Q: The target is a copper-binding protein, and the starting design is a 71-residue minibinder.

Target: MINTIQAHVIGASRYSMDNGVKGAKVTIMQPSAQDNENQLGNQVSTMSAPYEILDQLHAFAPHMPCPLELDIEFRASGGKATMHVLAARKPSATGGQQQPASNGDKK

Starting design: NSDPGGQDVSELNRAFIIIIMRALRRNGRRLRRRYRQAVRSGASRARVRRLRRDMKTNREVYAILLRELRQ

Folding the sequences together gives this model.
Amino acid sequence: MINTIQAHVIGASRYSMDNGVKGAKVTIMQPSAQDNENQLGNQVSTMSAPYEILDQLHAFAPHMPCPLELDIEFRASGGKATMHVLAARKPSATGGQQQPASNGDKK
Amino acid sequence: NSDPGGQDVSELNRAFIIIIMRALRRNGRRLRRRYRQAVRSGASRARVRRLRRDMKTNREVYAILLRELRQ
């Protein structure tokens, strides 16, 4: 199940291991929740992504930290959920996540 | 998550939980609209099942995150 969020991307890195395992990490930030008295400023998270995500991020590197739309796959099983970044792109011009919902789903 | 690999949502910072829960609420409304339209228009059984499955996963992830906020 895929959701799109907007987040500020700080950077990314990728790895390729001797056993052929490849991947990437995308580092994002978000302002602290206002109701969390134990946090200030921005919080940072690192998310797993495919090795090829850096190809999508390359053009944005001079502008980081910058806002990007991230497609995130969520999986849920046994009371546990995981997430994995699938794609990154420039945010839409009108604040992001509302697109005409019927365009992709018209018969 | 103790490894740099996959990410369990239970380890997310509260700031990210909040933005993801907003996105899940929005996506839940979108999925329900698409489901109603698919049923109304006689869409394939496979498409209707896929929409139901996505709605279930969306609710399940939301419930897990809400539980994390309550800690």

How does this design sit on the target?

A: Every structure and binding outcome here is a prediction from a modeled interface, not a measurement. The binder's N-terminal loop runs along a target strand, where Q7 and V9 form backbone hydrogen bonds with target M83 and A81. In helix 1, F16 rests against a patch including target I28 and Q30, I20 meets target F74, and R14 forms a salt bridge with target D35. In helix 2, D54, T57 and N58 gather around target M1, V61 touches target F74 and A81, and I64 lies against target G79, K80 and A81. This design is the template until a mutant improves on it.

Q: What happens with R34->Y/I64->D?

A: Predicted binding is far weaker, and the mutant has no reliable pose. Binder R34 has no steady target contact in the template, so the likelier cause is I64->D, which puts a charge where a hydrophobic side chain meets target G79, K80 and A81.

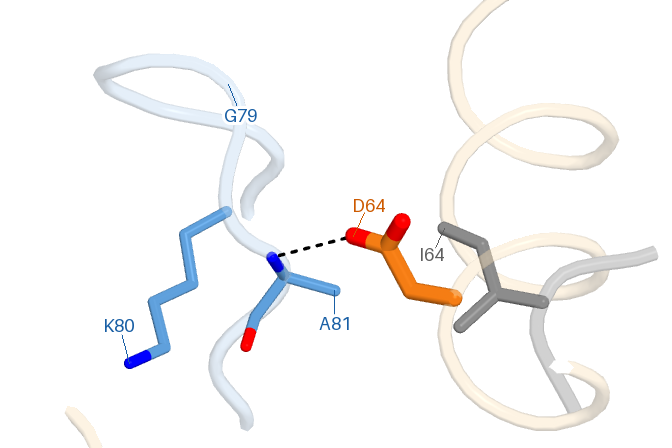
Binder I64->D is shown with target G79, K80 and A81, with the old side chain gray, the new one orange and target residues blue. Only one of the repeated predictions is pictured each time, with dashes for its possible hydrogen bonds; the text counts only contacts that most of the models share.

Q: And P4->G/E60->K?

A: Predicted affinity is about the same, so the template stays. Neither residue at binder position 4 holds a target contact, and position 60 touches target A76 with either charge. The salt bridge from R14 to target D35 disappears at no evident cost.

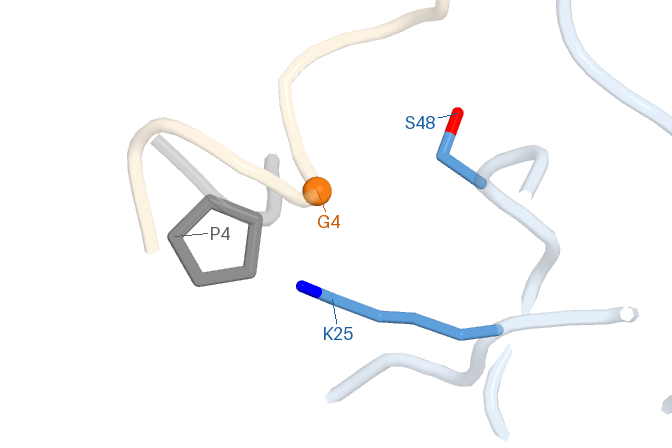
Binder P4->G is shown with target K25 and S48.

Q: What about I19->V/R34->N?

A: Computed binding is essentially unchanged, and neither substitution is kept. The smaller valine still reaches target Q30, while binder position 34 remains without a steady partner.

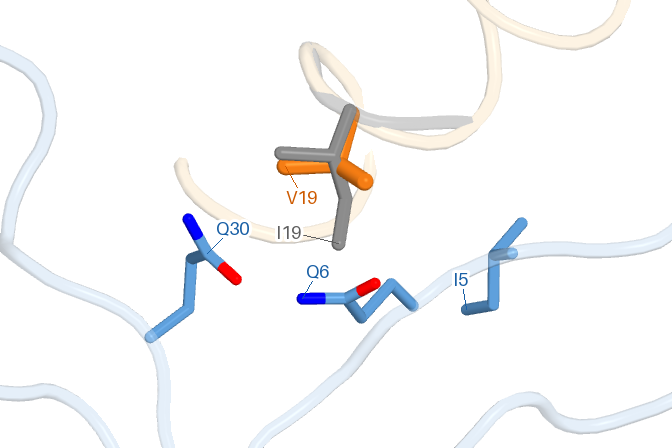
Binder I19->V is shown with target I5, Q6 and Q30.

Q: How does A23->I/D54->M fare?

A: It is expected to be a much weaker binder. Isoleucine presses on target N3 and I5, which alanine only grazes, and M54 nearly loses target M1. The pose shifts, perhaps because the added bulk at binder position 23 is hard to accommodate, though either substitution could be responsible.

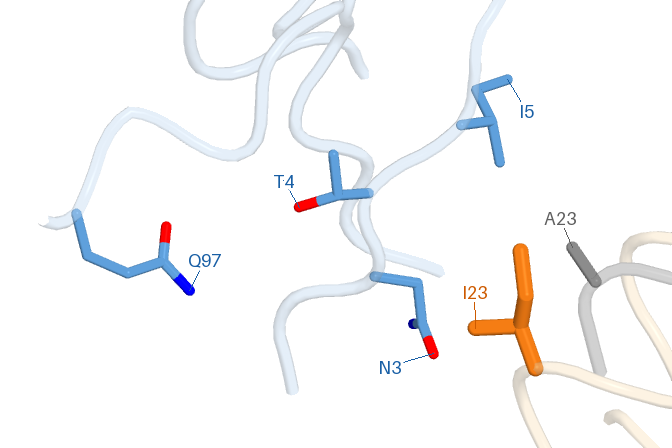
Binder A23->I is shown with target N3, T4 and I5.

Q: What does R14->W/D54->A do?

A: It is predicted to diminish binding. Tryptophan keeps neither arginine's salt bridge with target D35 nor its contact with target A33, and the short A54 hardly reaches target M1. Both helices give something up, so the cost cannot be assigned to one.

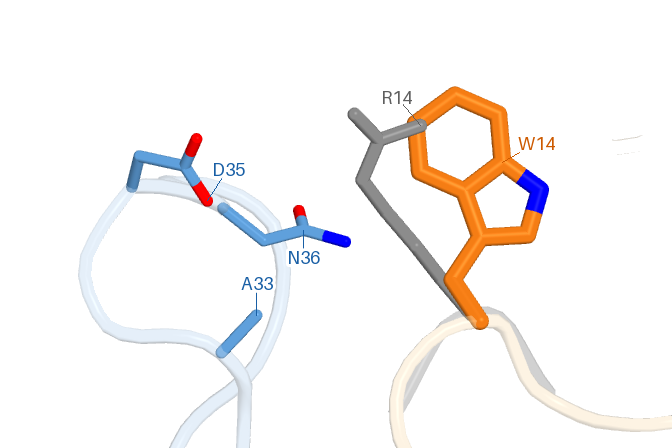
Binder R14->W is shown with target A33, D35 and N36.

Q: And R14->L/N58->F?

A: Predicted affinity is lower. Leucine still touches target A33 but has no charge to pair with target D35. F58 stays against target M1, while binder D54 loses that contact. Since P4->G/E60->K sheds the same salt bridge harmlessly, the change around target M1 may matter more.

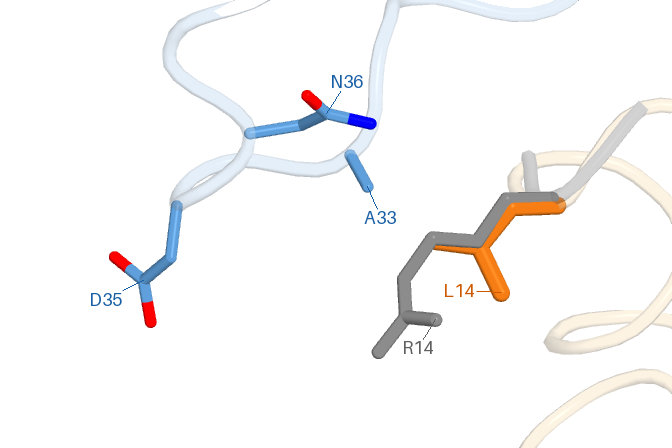
Binder R14->L is shown with target A33, D35 and N36.

Q: What comes of L12->W/I20->L?

A: Computed binding goes down sharply. W12 still meets target M83, and L20 adds target I5 and M83 to the existing F74 contact. However, the pose shifts and binder Q7 loses its backbone hydrogen bond with target M83. The new packing may come at the expense of the loop's pairing with the strand.

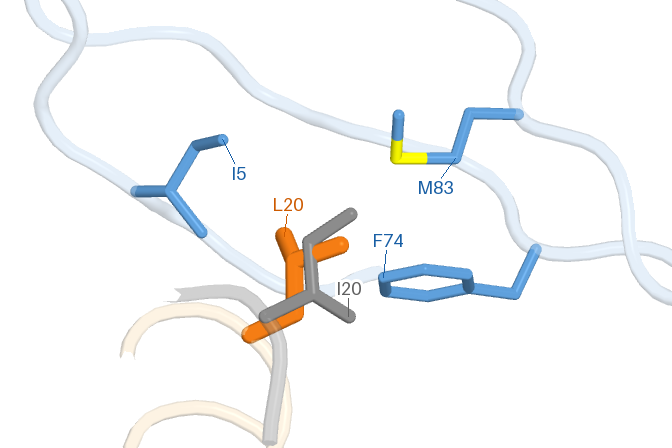
Binder I20->L is shown with target I5, F74 and M83.

Q: What about N1->S/Q7->L?

A: Predicted binding is stronger, and this mutant becomes the template. Binder position 1 has no steady contact either way. Q7 hydrogen-bonds to the backbone of target T46 and leans on target M83; L7 instead settles against target S45 and M47, keeping the backbone bond to M83. The pose shifts, and binder D3 gains a salt bridge with target R75 and a hydrogen bond to target T82, although L12 leaves target M83. Leucine's nonpolar fit plausibly reseats the loop, but its effect is not isolated.

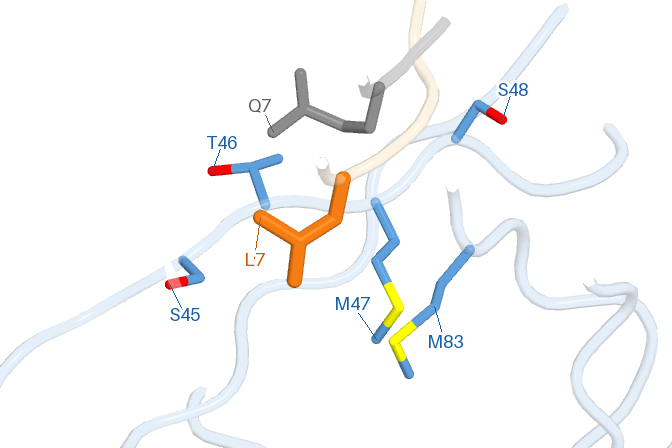
Binder Q7->L is shown with target S45, T46, M47, S48 and M83.

Q: How does I20->V/A23->K compare?

A: Predicted affinity is lower. In this template I20 spans target I5, F74 and M83, and the shorter valine misses M83. K23 reaches target I5, but binder F16 loses target I28. Thinner hydrophobic packing along helix 1 is a plausible explanation.

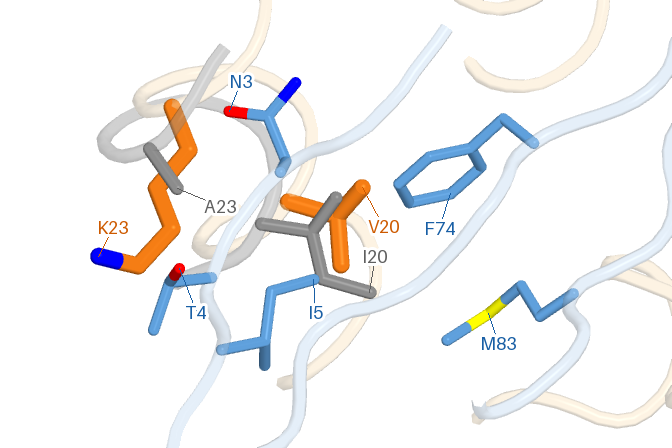
Binder I20->V/A23->K is shown with target N3, T4, I5, F74 and M83.

Q: And L7->I/E60->Q?

A: This pair is predicted to diminish binding greatly. Isoleucine keeps target M47 and the backbone bond but trades target S45 for packing against M83, and binder D3 loses its hydrogen bonds to target T82 and H84. Position 60 only brushes target A76 with either residue, which suggests that isoleucine's branching near the backbone suits the loop poorly.

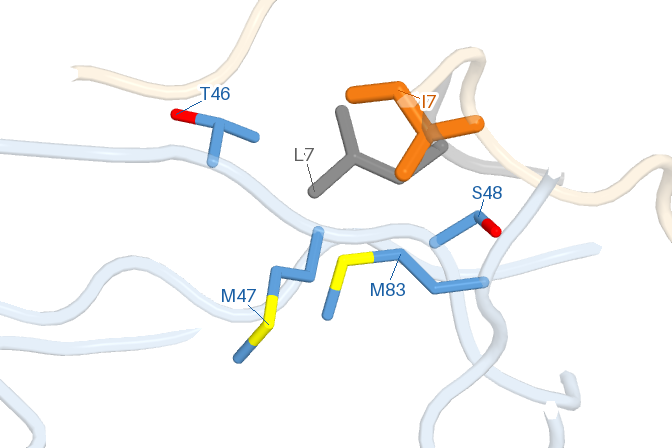
Binder L7->I is shown with target T46, M47, S48 and M83, with the old binder laid onto the new pose.

Q: What happens with L7->K/T57->A?

A: Computed binding goes down. Lysine's long chain still touches target M47 but misses S45, while A57 retains target M1. The pose shifts and binder D3 parts from target R75 and T82, which again points toward the loop.

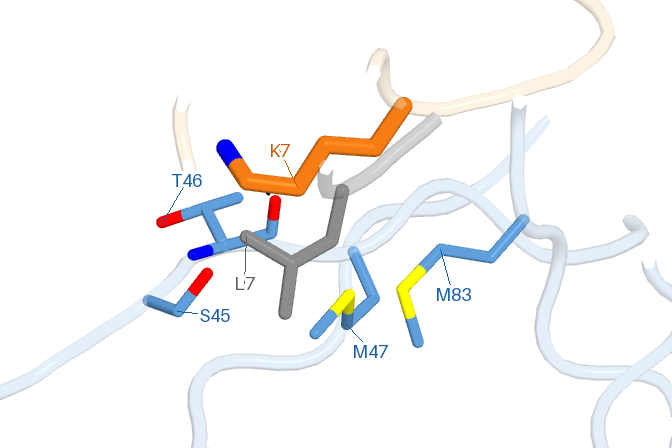
Binder L7->K is shown with target S45, T46, M47 and M83.

Q: And with G5->Y/L7->M?

A: The mutant is expected to be a weaker binder. Tyrosine gains contacts with target R75 and H84 but gives up the hydrogen bonds between glycine's backbone and target S48. M7 bonds to S48 through its own backbone and keeps target M47, yet misses target S45. The pose shifts and binder D3 loses target T82 and H84, so the gains apparently fail to cover the losses.

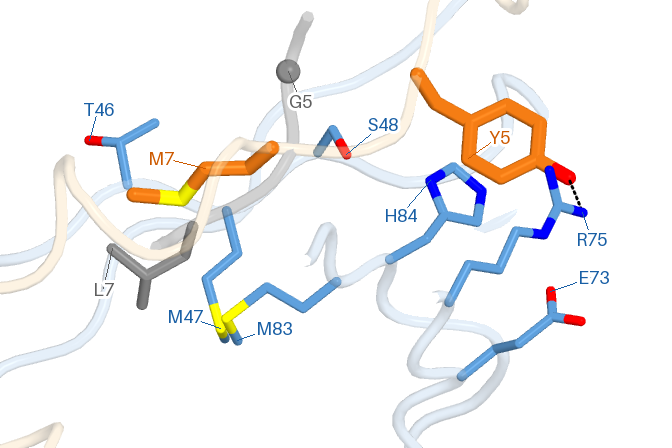
Binder G5->Y/L7->M is shown with target M47, S48, R75, M83 and H84.

Q: What does S2->D/R34->E do?

A: It is predicted to boost binding, and both substitutions join the template. Neither position has a steady target contact before or after, so direct contacts do not explain the gain. Elsewhere, L12 regains target M83, E60 settles on target A76, and F16 exchanges target A7 for P31. The binder's more negative charge might act indirectly.

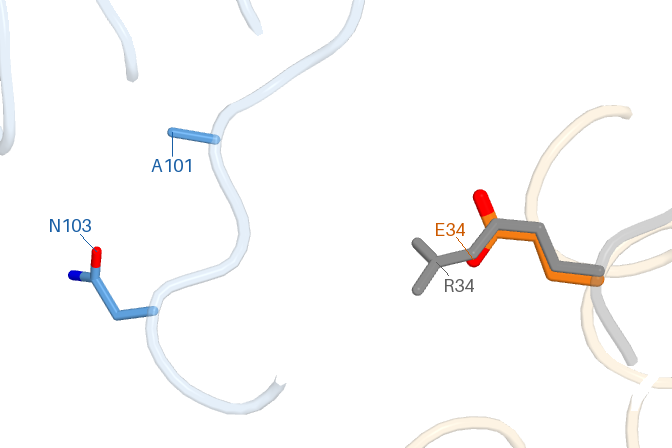
Binder R34->E is shown with target A101 and N103.

Q: How about G6->L/F16->M?

A: Predicted binding is much weaker. The F16 ring spans target I5, I28, Q30 and P31, whereas methionine retains only Q30. L6 lies against target T82 and H84, which glycine merely skims, and binder D3 loses its hold on both. Lost aromatic packing and displacement of D3 could each contribute.

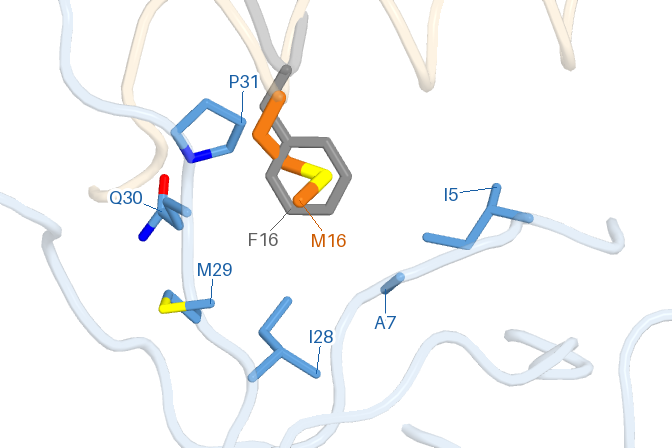
Binder F16->M is shown with target I5, I28, Q30 and P31.

Q: And G6->H/F16->R?

A: Predicted affinity is far lower. Arginine hydrogen-bonds to target Q30 and the backbone of target Q6 and touches target A7, but abandons target I5, I28 and P31. H6 scarcely meets the target, and binder D3 loses target R75 and T82. Polar bonds seem a poor replacement for the ring, though both F16 mutants also remove binder G6.

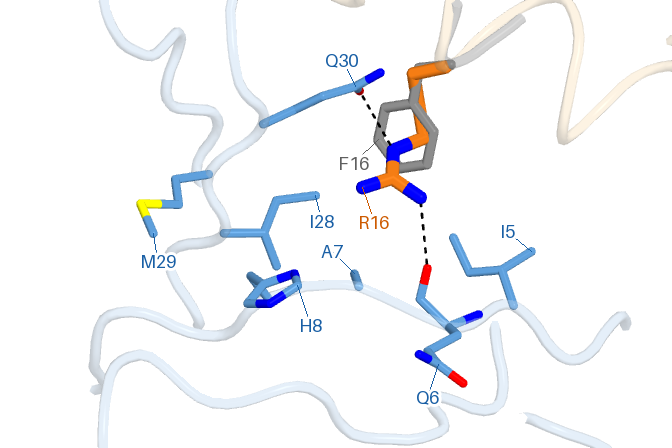
Binder F16->R is shown with target I5, Q6, A7, I28 and Q30.

Q: What comes of T57->I/V61->I?

A: Computed binding goes down. I57 touches target M1 as threonine does. I61 keeps target F74 but swaps A81 for M1, and binder D54 loses its M1 contact. The larger side chains may crowd this part of helix 2.

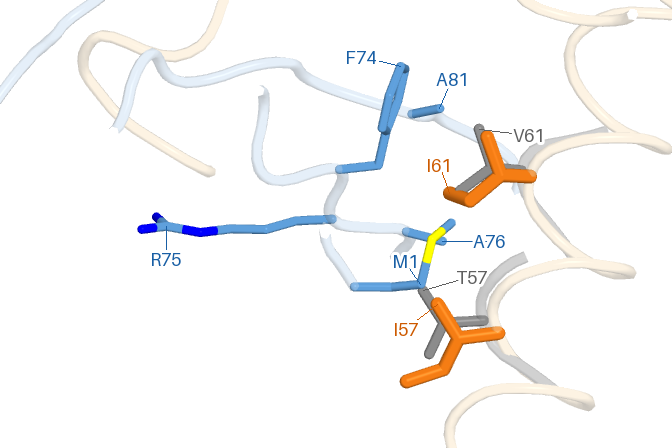
Binder T57->I/V61->I is shown with target M1, F74 and A81.

Q: What about D54->W/N58->T?

A: Predicted binding is weaker. Tryptophan maintains contact with target M1, but T58 hardly reaches it. Binder N27 gains a hydrogen bond to target N3, while E60 slips off target A76. Helix 2 may sit less snugly, through either substitution.

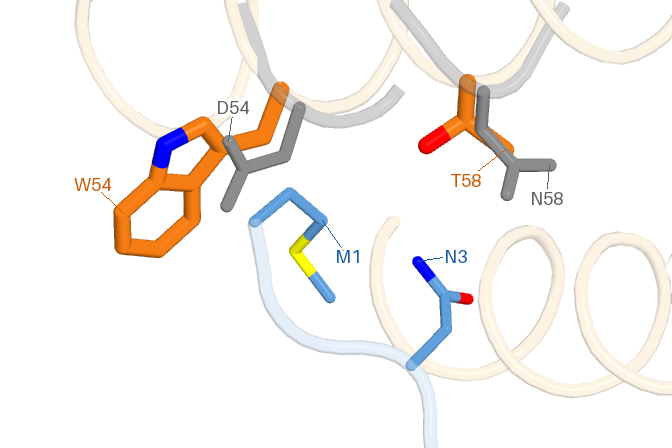
Binder D54->W/N58->T is shown with target M1 and N3.

Q: Which design is best overall?

A: The template carrying N1->S/S2->D/Q7->L/R34->E. Its predicted binding is far stronger than the starting design's, and its interface is modeled with confidence.

Final design: SDDPGGLDVSELNRAFIIIIMRALRRNGRRLRREYRQAVRSGASRARVRRLRRDMKTNREVYAILLRELRQ

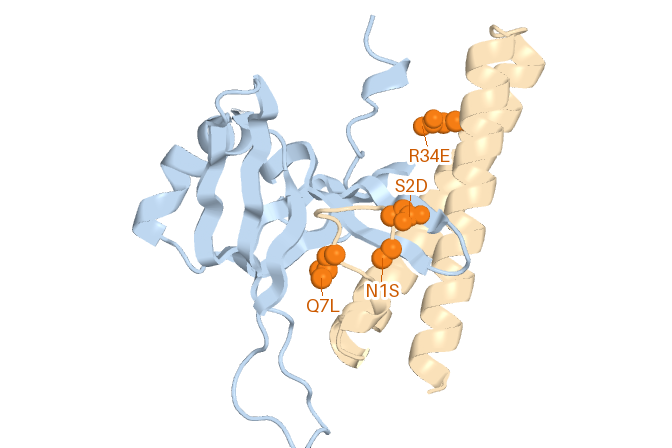
The whole final complex is shown with the target pale blue, the binder pale orange and the side chains that differ from the start as orange spheres.

Q: What does this target want from a binder?

A: The predictions favor a loop held by backbone hydrogen bonds, from binder G5, L7 and V9 to target S48, M83 and A81. They favor leucine at position 7, the only residue tried there that rests on both target S45 and M47, and an acidic D3 meeting target R75, T82 and H84. On the helices, they favor an aromatic F16 over target I5, I28, Q30 and P31, with aliphatic I20, V61 and I64 covering the surface around target F74, A81 and M83. The modestly sized D54, T57 and N58 suit target M1.

Because the substitutions come in pairs, single-position lessons are inferences. The predictions argue against replacing binder G5 or G6 with bulky residues, removing the ring at 16, enlarging A23, placing a charge at 64, or reshaping the residues around target M1. They also caution against accepting a new contact that pulls the binder's loop from its existing partners.